User: The target is hydrogenase maturation factor HypA.

Target sequence: MHELSIAQSMVDAVLEQTATDRVVAVHLELGKLSGVEVDSIRFCFDVVTRGTRLEGARLSIEQPAGQGRCRRCGTRFPVTSLLSECSCGSLDVELSSGDQVRIRHVEVKRDVRDLRV

Starting minibinder sequence: GVDEQIREAARKIKEFLREVVGKANKSPEDKESLFRDLFYLFADIFAQELRAGAKRVELTMRYEDVSLDVSFNASESDVDRLYEIFAEEMAKQ

Co-folded model of the target and the binder:
Amino acid sequence: MHELSIAQSMVDAVLEQTATDRVVAVHLELGKLSGVEVDSIRFCFDVVTRGTRLEGARLSIEQPAGQGRCRRCGTRFPVTSLLSECSCGSLDVELSSGDQVRIRHVEVKRDVRDLRV
Amino acid sequence: GVDEQIREAARKIKEFLREVVGKANKSPEDKESLFRDLFYLFADIFAQELRAGAKRVELTMRYEDVSLDVSFNASESDVDRLYEIFAEEMAKQ
Repeated sequence: MHELSIAQSMVDAVLEQTATDRVVAVHLELGKLSGVEVDSIRFCFDVVTRGTRLEGARLSIEQPAGQGRCRRCGTRFPVTSLLSECSCGSLDVELSSGDQVRIRHVEVKRDVRDLRV
Repeated sequence: GVDEQIREAARKIKEFLREVVGKANKSPEDKESLFRDLFYLFADIFAQELRAGAKRVELTMRYEDVSLDVSFNASESDVDRLYEIFAEEMAKQ
């Protein structure tokens, strides 16, 4: 999955869900195991938002570690790479999180004149 | 004319993308794919503006210490030619 496709899908989703409001920030969660390069997604976001209500919006990115469970011994541990090894020596690890790419929330700004009287 | 203005814009975009994509932490194959996709995304952005009735296209971007500043006069009737010129420029090194 390419960062450009992710940025396009993200921007389309935000535009659909925010009607006509000015978008101030998009908060994106990129699990450390997603394979998405942060600098690439930031550049693609800047390009894709040109001419939209998201132009100039802040892209805030979190990169949480994954969660894994060893299928051999059942131990749960944080996973930061796809080659993570359990303390028991097994490489047979089930991932429950860490590859996610999702919008956590969006900040919008309403026209203050719409809120008066 | 219009063709030469569009070709100059495409050349500037290529130069800009060489700097931006060249710095990416990606394999040469992935860089080539990203470069191509971004190059045609710029064409799509320009085409969308011309189809909406714009008579002049302008784009300014910065990335670290490099910048892109392109503009040209064109209309909706030039959109097919825009893509032809971008494809010609993409085929060059």

Every structure here, and every gain, loss or tie, is a computational estimate rather than a measurement.

Is binding lost with the binder swaps L41->A + Q48->R?

Reply: No, predicted binding rises sharply, and this variant becomes the baseline. In helix 2, L41 rests against target V47, whereas alanine only grazes it. Q48 has no steady partner, but the longer arginine hydrogen-bonds to the backbone of target R50. Binder L38 also gains target V47, while binder L59 loses R50. Neither swap can be credited alone.

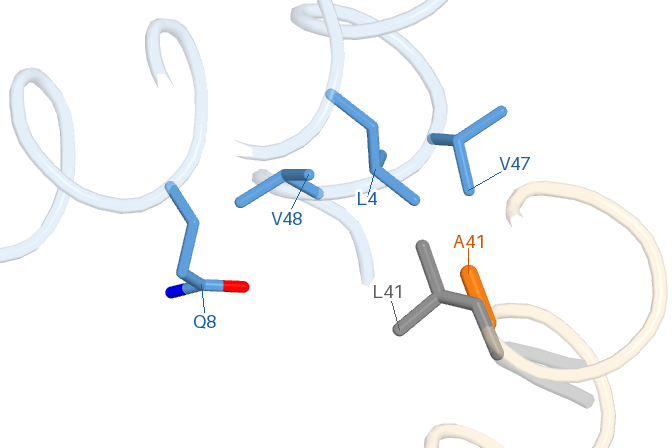
L41->A near target L4, Q8, V47 and V48, with the old side chain gray, the new one orange and target residues blue. Each close-up shows one of several predicted models, with close polar atoms joined by dashes; a bond that most other predictions lack is treated as absent in the text.

User: How would you classify the effect of L34->V on binding: increased, decreased or unchanged?

Reply: Greatly decreased, by prediction. L34, in helix 2, only brushes target S40 and C44, yet the valine variant cannot be placed reliably. Such light contacts don't explain the drop, though valine's poorer fit to helices may contribute.

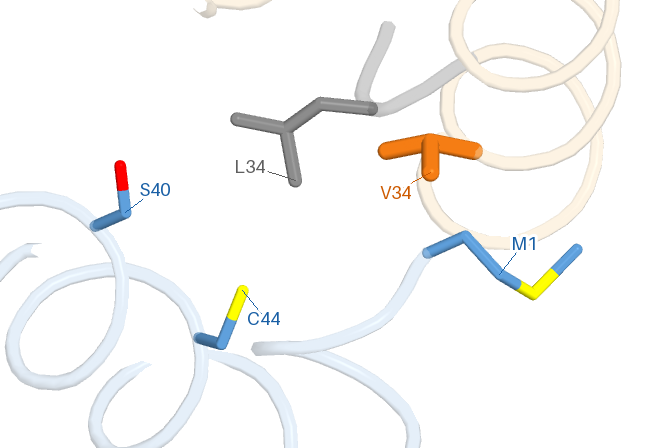
L34->V beside target M1, S40 and C44.

User: Is the A24->N variant a stronger or weaker binder than the baseline?

Reply: Weaker, as modelled. The loop residue A24 skims target E37 and S40, and asparagine adds a hydrogen bond to S40. That bond may not repay the cost of taking a polar amide out of water.

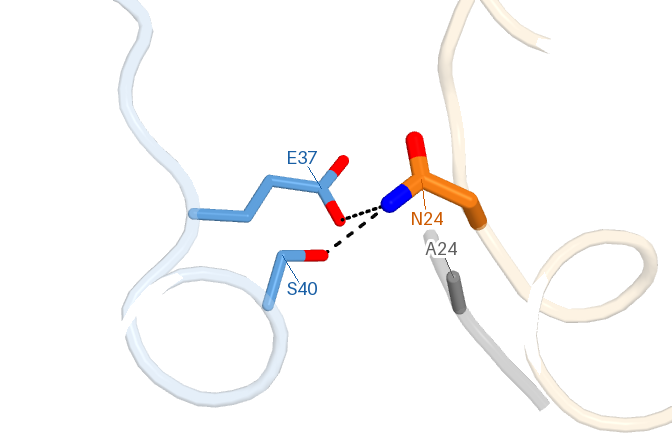
A24->N beside target E37 and S40.

User: With N25->L + K26->R, does the binder become less sticky toward the target?

Reply: Yes, it is predicted to be much less sticky. The loop keeps both position 25's backbone hydrogen bond to target E37 and position 26's salt bridge with target E3. Arginine even adds a hydrogen bond to the backbone of target G35, so the contacts don't account for the loss.

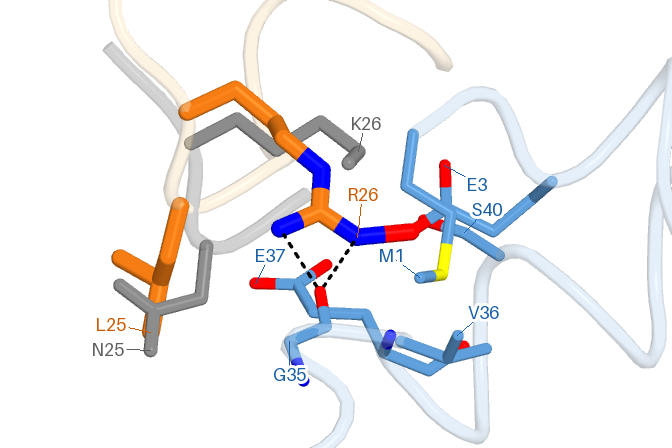
N25->L + K26->R among target M1, E3, G35, V36, E37 and S40.

User: Is binding lost with K26->Y + Y63->L?

Reply: Yes, computed binding declines steeply, and no dependable bound arrangement emerges. Tyrosine lacks the charge for K26's salt bridge with target E3, and leucine removes the strand 1 ring that meets target F43. Either change could be responsible.

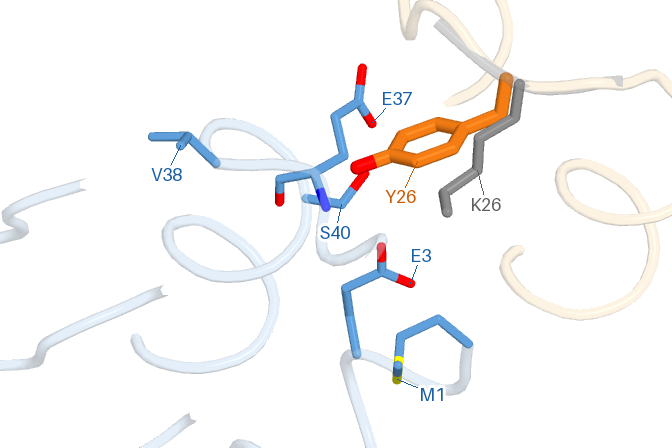
K26->Y, laid onto the baseline's pose, near target M1, E3, E37, V38 and S40.

User: Does N25->Y + K26->Y leave binding increased, decreased or unchanged?

Reply: Sharply decreased in the prediction, with the binder's placement uncertain. In the baseline, these loop residues hold target E37 through the backbone and target E3 through charge. Neighboring bulky rings may be hard to accommodate there.

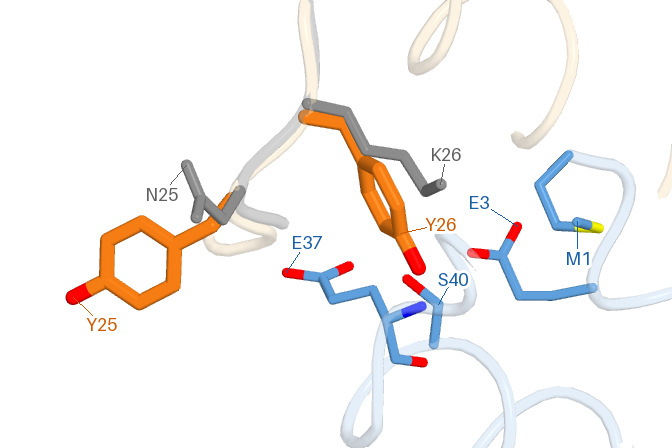
N25->Y + K26->Y, laid onto the baseline's pose, near target M1, E3, E37 and S40.

User: Is V20->L + F42->R stronger or weaker than the baseline?

Reply: Far weaker, by prediction, with no trustworthy fit to inspect. V20 in helix 1 ordinarily touches target F43, and F42 in helix 2 covers target V47. A charge probably suits that nonpolar patch poorly, although the larger leucine could also interfere.

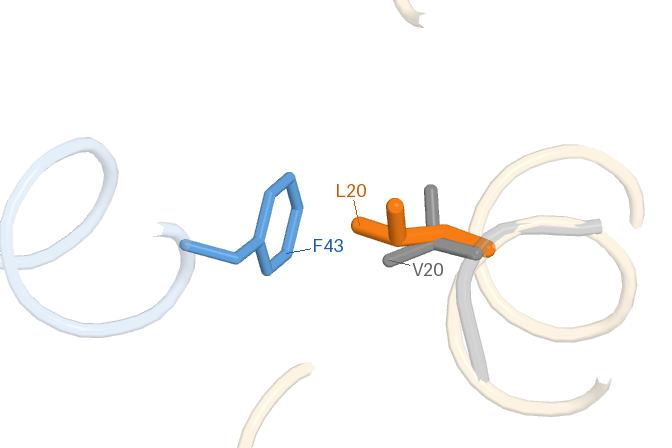
V20->L, overlaid on the baseline's pose, beside target F43.

User: Does K26->F make the binder less sticky?

Reply: Yes, less sticky in the model. Phenylalanine lies against target E3 and S40, but the salt bridge with E3 disappears, as does binder N25's backbone bond to target E37. The ring seems a poor trade for those polar contacts.

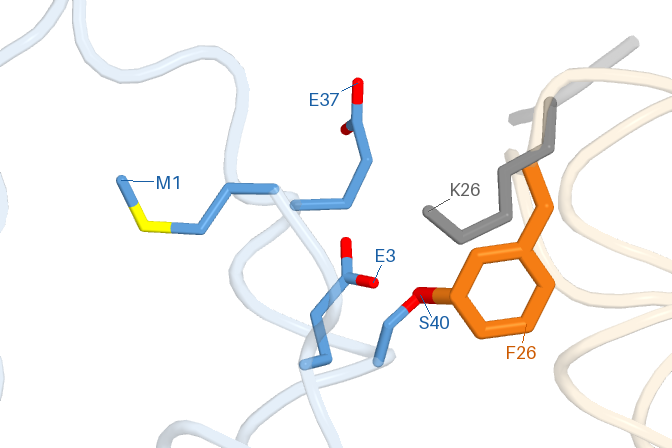
K26->F near target M1, E3, E37 and S40.

User: Is binding lost with V20->L + M61->E?

Reply: Yes, predicted binding drops greatly, and the binder's position is unresolved. In the baseline, M61 on strand 1 nestles among target F43, D46, V47 and R50. Glutamate would bring a negative charge next to nonpolar side chains and the acidic D46, which is probably unfavorable. However, V20->L, beside target F43, is shared with an earlier losing pair and may also contribute.

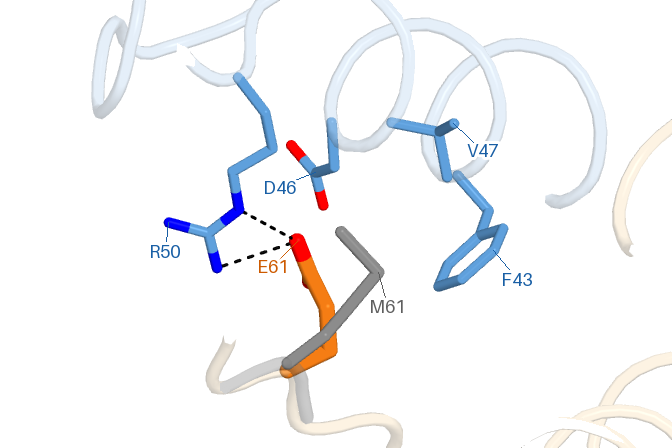
M61->E near target F43, D46, V47 and R50.

User: How would you classify Y63->F: increased, decreased or unchanged binding?

Reply: Decreased, as computed. Both rings rest on target F43 from strand 1, and only the hydroxyl is removed. The contacts leave this loss unexplained.

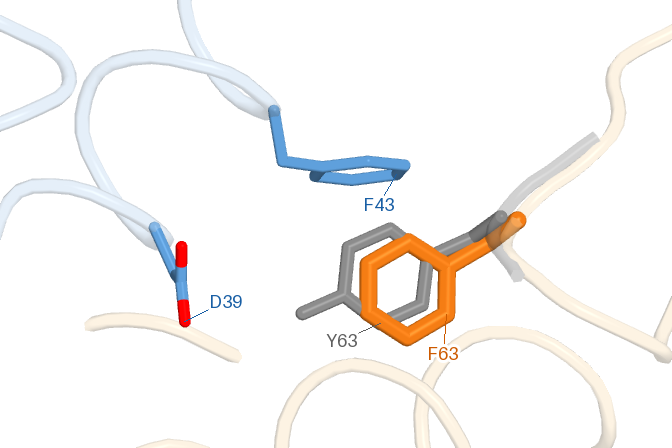
Y63->F beside target D39 and F43.

User: Is N25->Y + L34->V a stronger or weaker binder than the baseline?

Reply: Much weaker in the prediction. N25 normally bonds to target E37 through its backbone, and L34 sits near target S40 and C44, but the variant's contacts are uncertain. L34->V already causes a large drop alone, so this step says little about tyrosine.

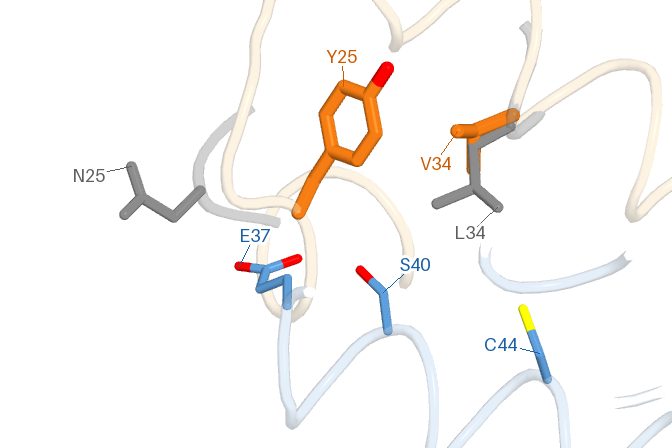
N25->Y + L34->V, laid onto the baseline's pose, near target E37, S40 and C44.

User: With A24->F, does the binder become less sticky toward the target?

Reply: No, it is predicted to become far stickier. Where alanine hardly reaches target E37 and S40, phenylalanine extends from the loop to lie against target D39, S40 and F43. Binder K26 gains contact with target E37 and binder L59 regains target R50, although binder N25 loses its backbone bond to E37. The large nonpolar ring probably extends the buried patch around F43 in a way that neither alanine nor asparagine can. This swap joins L41->A + Q48->R in the baseline.

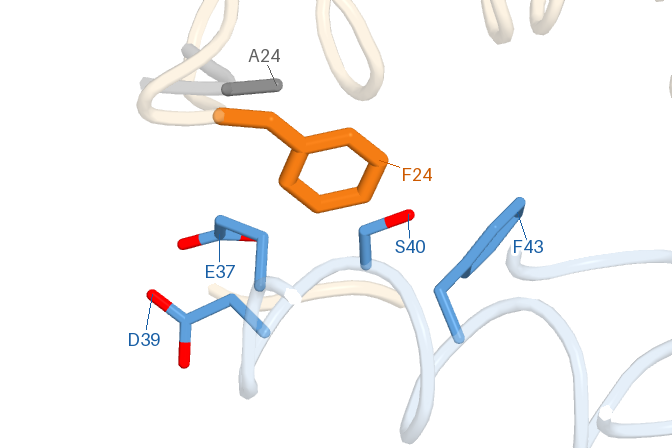
A24->F beside target E37, D39, S40 and F43.

User: Is binding lost with S33->E?

Reply: No, modelled binding is roughly preserved. S33, in helix 2, just grazes target H2, while the longer glutamate leans on that histidine and hydrogen-bonds to it. The new bond may merely replace bonds to water. The baseline keeps serine.

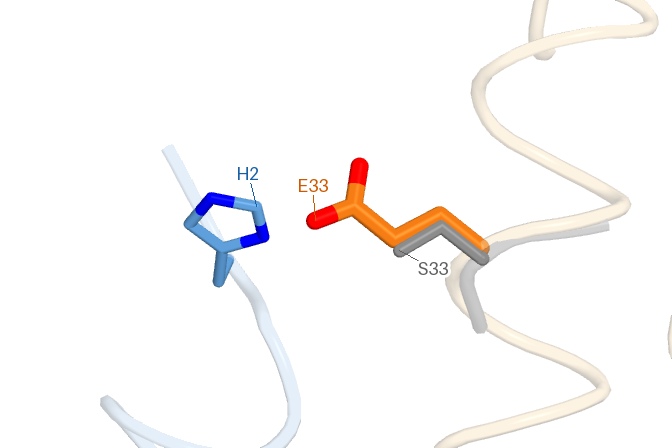
S33->E beside target H2.

User: Is binding increased, decreased or unchanged with V20->Y + R48->H?

Reply: Greatly decreased, by prediction. Tyrosine still meets target F43, as valine does, but histidine has no steady partner, so the bond to the backbone of target R50 is gone. Binder Y63 gains a hydrogen bond to target D46, and binder K26 slips off target E37. Histidine's shorter reach, crowding by tyrosine, or both could lie behind the drop.

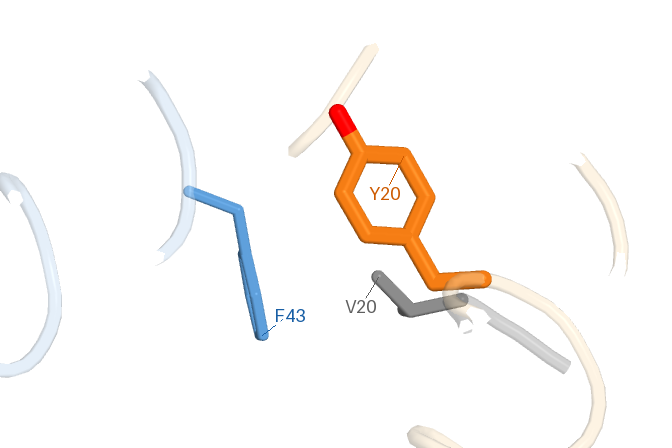
V20->Y beside target F43.

User: Is K26->L + N73->P stronger or weaker than the baseline?

Reply: Neither, it is predicted to be about on par, and the baseline stays. Leucine gives up the salt bridge with target E3 but still lies against target E37. Position 73, in strand 2, has no steady target contact as either residue. This suggests that the salt bridge is dispensable, at least in a binder carrying F24.

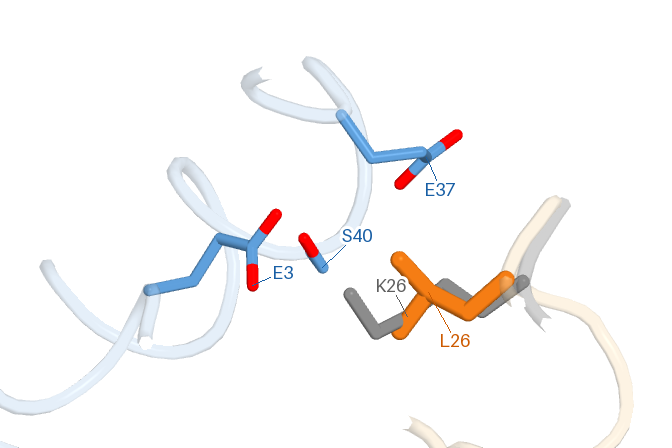
K26->L near target E3, E37 and S40.

User: Does L59->I make the binder less sticky?

Reply: No, it is about equally sticky in the model. On strand 1, leucine rests against target R50, which isoleucine only skims, while binder M61 picks up target D46. These small shifts may offset each other, and the swap is not carried forward.

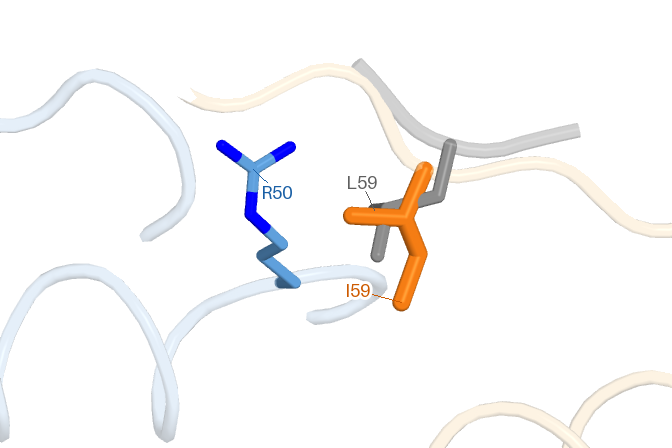
L59->I beside target R50.

User: Is binding lost with K26->L + M61->F?

Reply: No, predicted binding holds about level. Leucine again keeps target E37 without the bridge to target E3. Phenylalanine covers methionine's partners, target F43, V47 and R50, and adds D46, while binder D37 gains target L4. Position 61 seems to accept another large nonpolar side chain, but the pair brings no clear gain and the baseline stands.

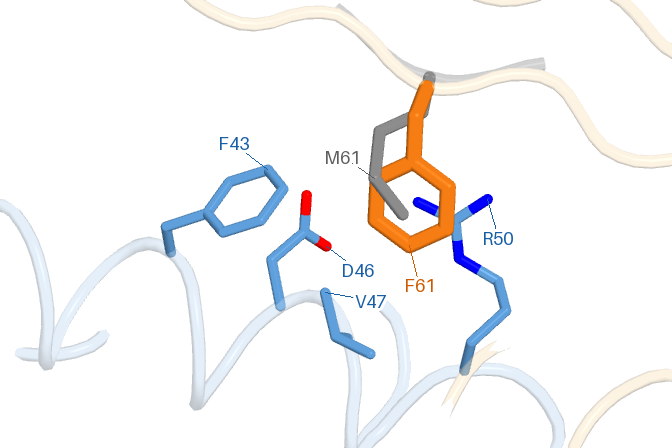
M61->F among target F43, D46, V47 and R50.

User: Which design is best overall, and what does this target want from a binder?

Reply: The best carries A24->F + L41->A + Q48->R and is predicted to bind far better than the start, with a confidently modelled interface.

Final sequence: GVDEQIREAARKIKEFLREVVGKFNKSPEDKESLFRDLFYAFADIFARELRAGAKRVELTMRYEDVSLDVSFNASESDVDRLYEIFAEEMAKQ

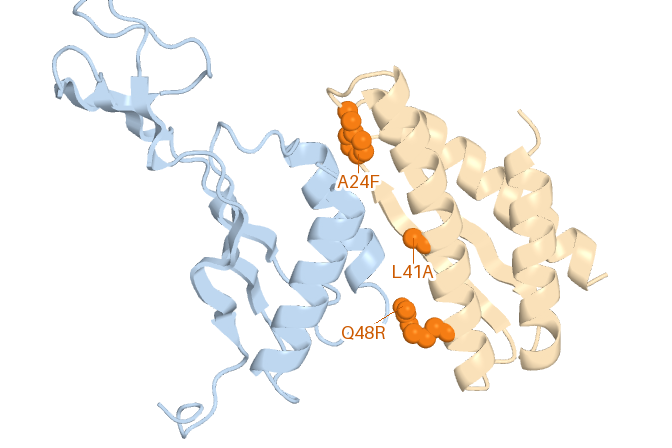
The whole final complex, with the target pale blue, the binder pale orange and the side chains that differ from the start as orange spheres.

The predictions favor a largely nonpolar cover over target F43 and V47. Binder F16, L17, V20, L38, M61 and Y63 surround F43, while L38, F42, I45 and M61 meet V47. The clearest single gain is phenylalanine at loop position 24, reaching target D39, S40 and F43. Target R50 is held by binder I45, L59 and M61, by the backbone of T60, and by R48, whose benefit is seen only together with A41.

The predictions also favor keeping binder L34 and Y63, where even conservative swaps lose ground. Position 26 appears to take lysine or, with F24 present, leucine, and positions 59 and 61 seem to tolerate similar nonpolar residues. They argue against asparagine at 24 and a ring at 26. More tentatively, since these appear only in paired swaps, they disfavor enlarging V20, replacing N25 or R48, and putting a charge at 42 or 61.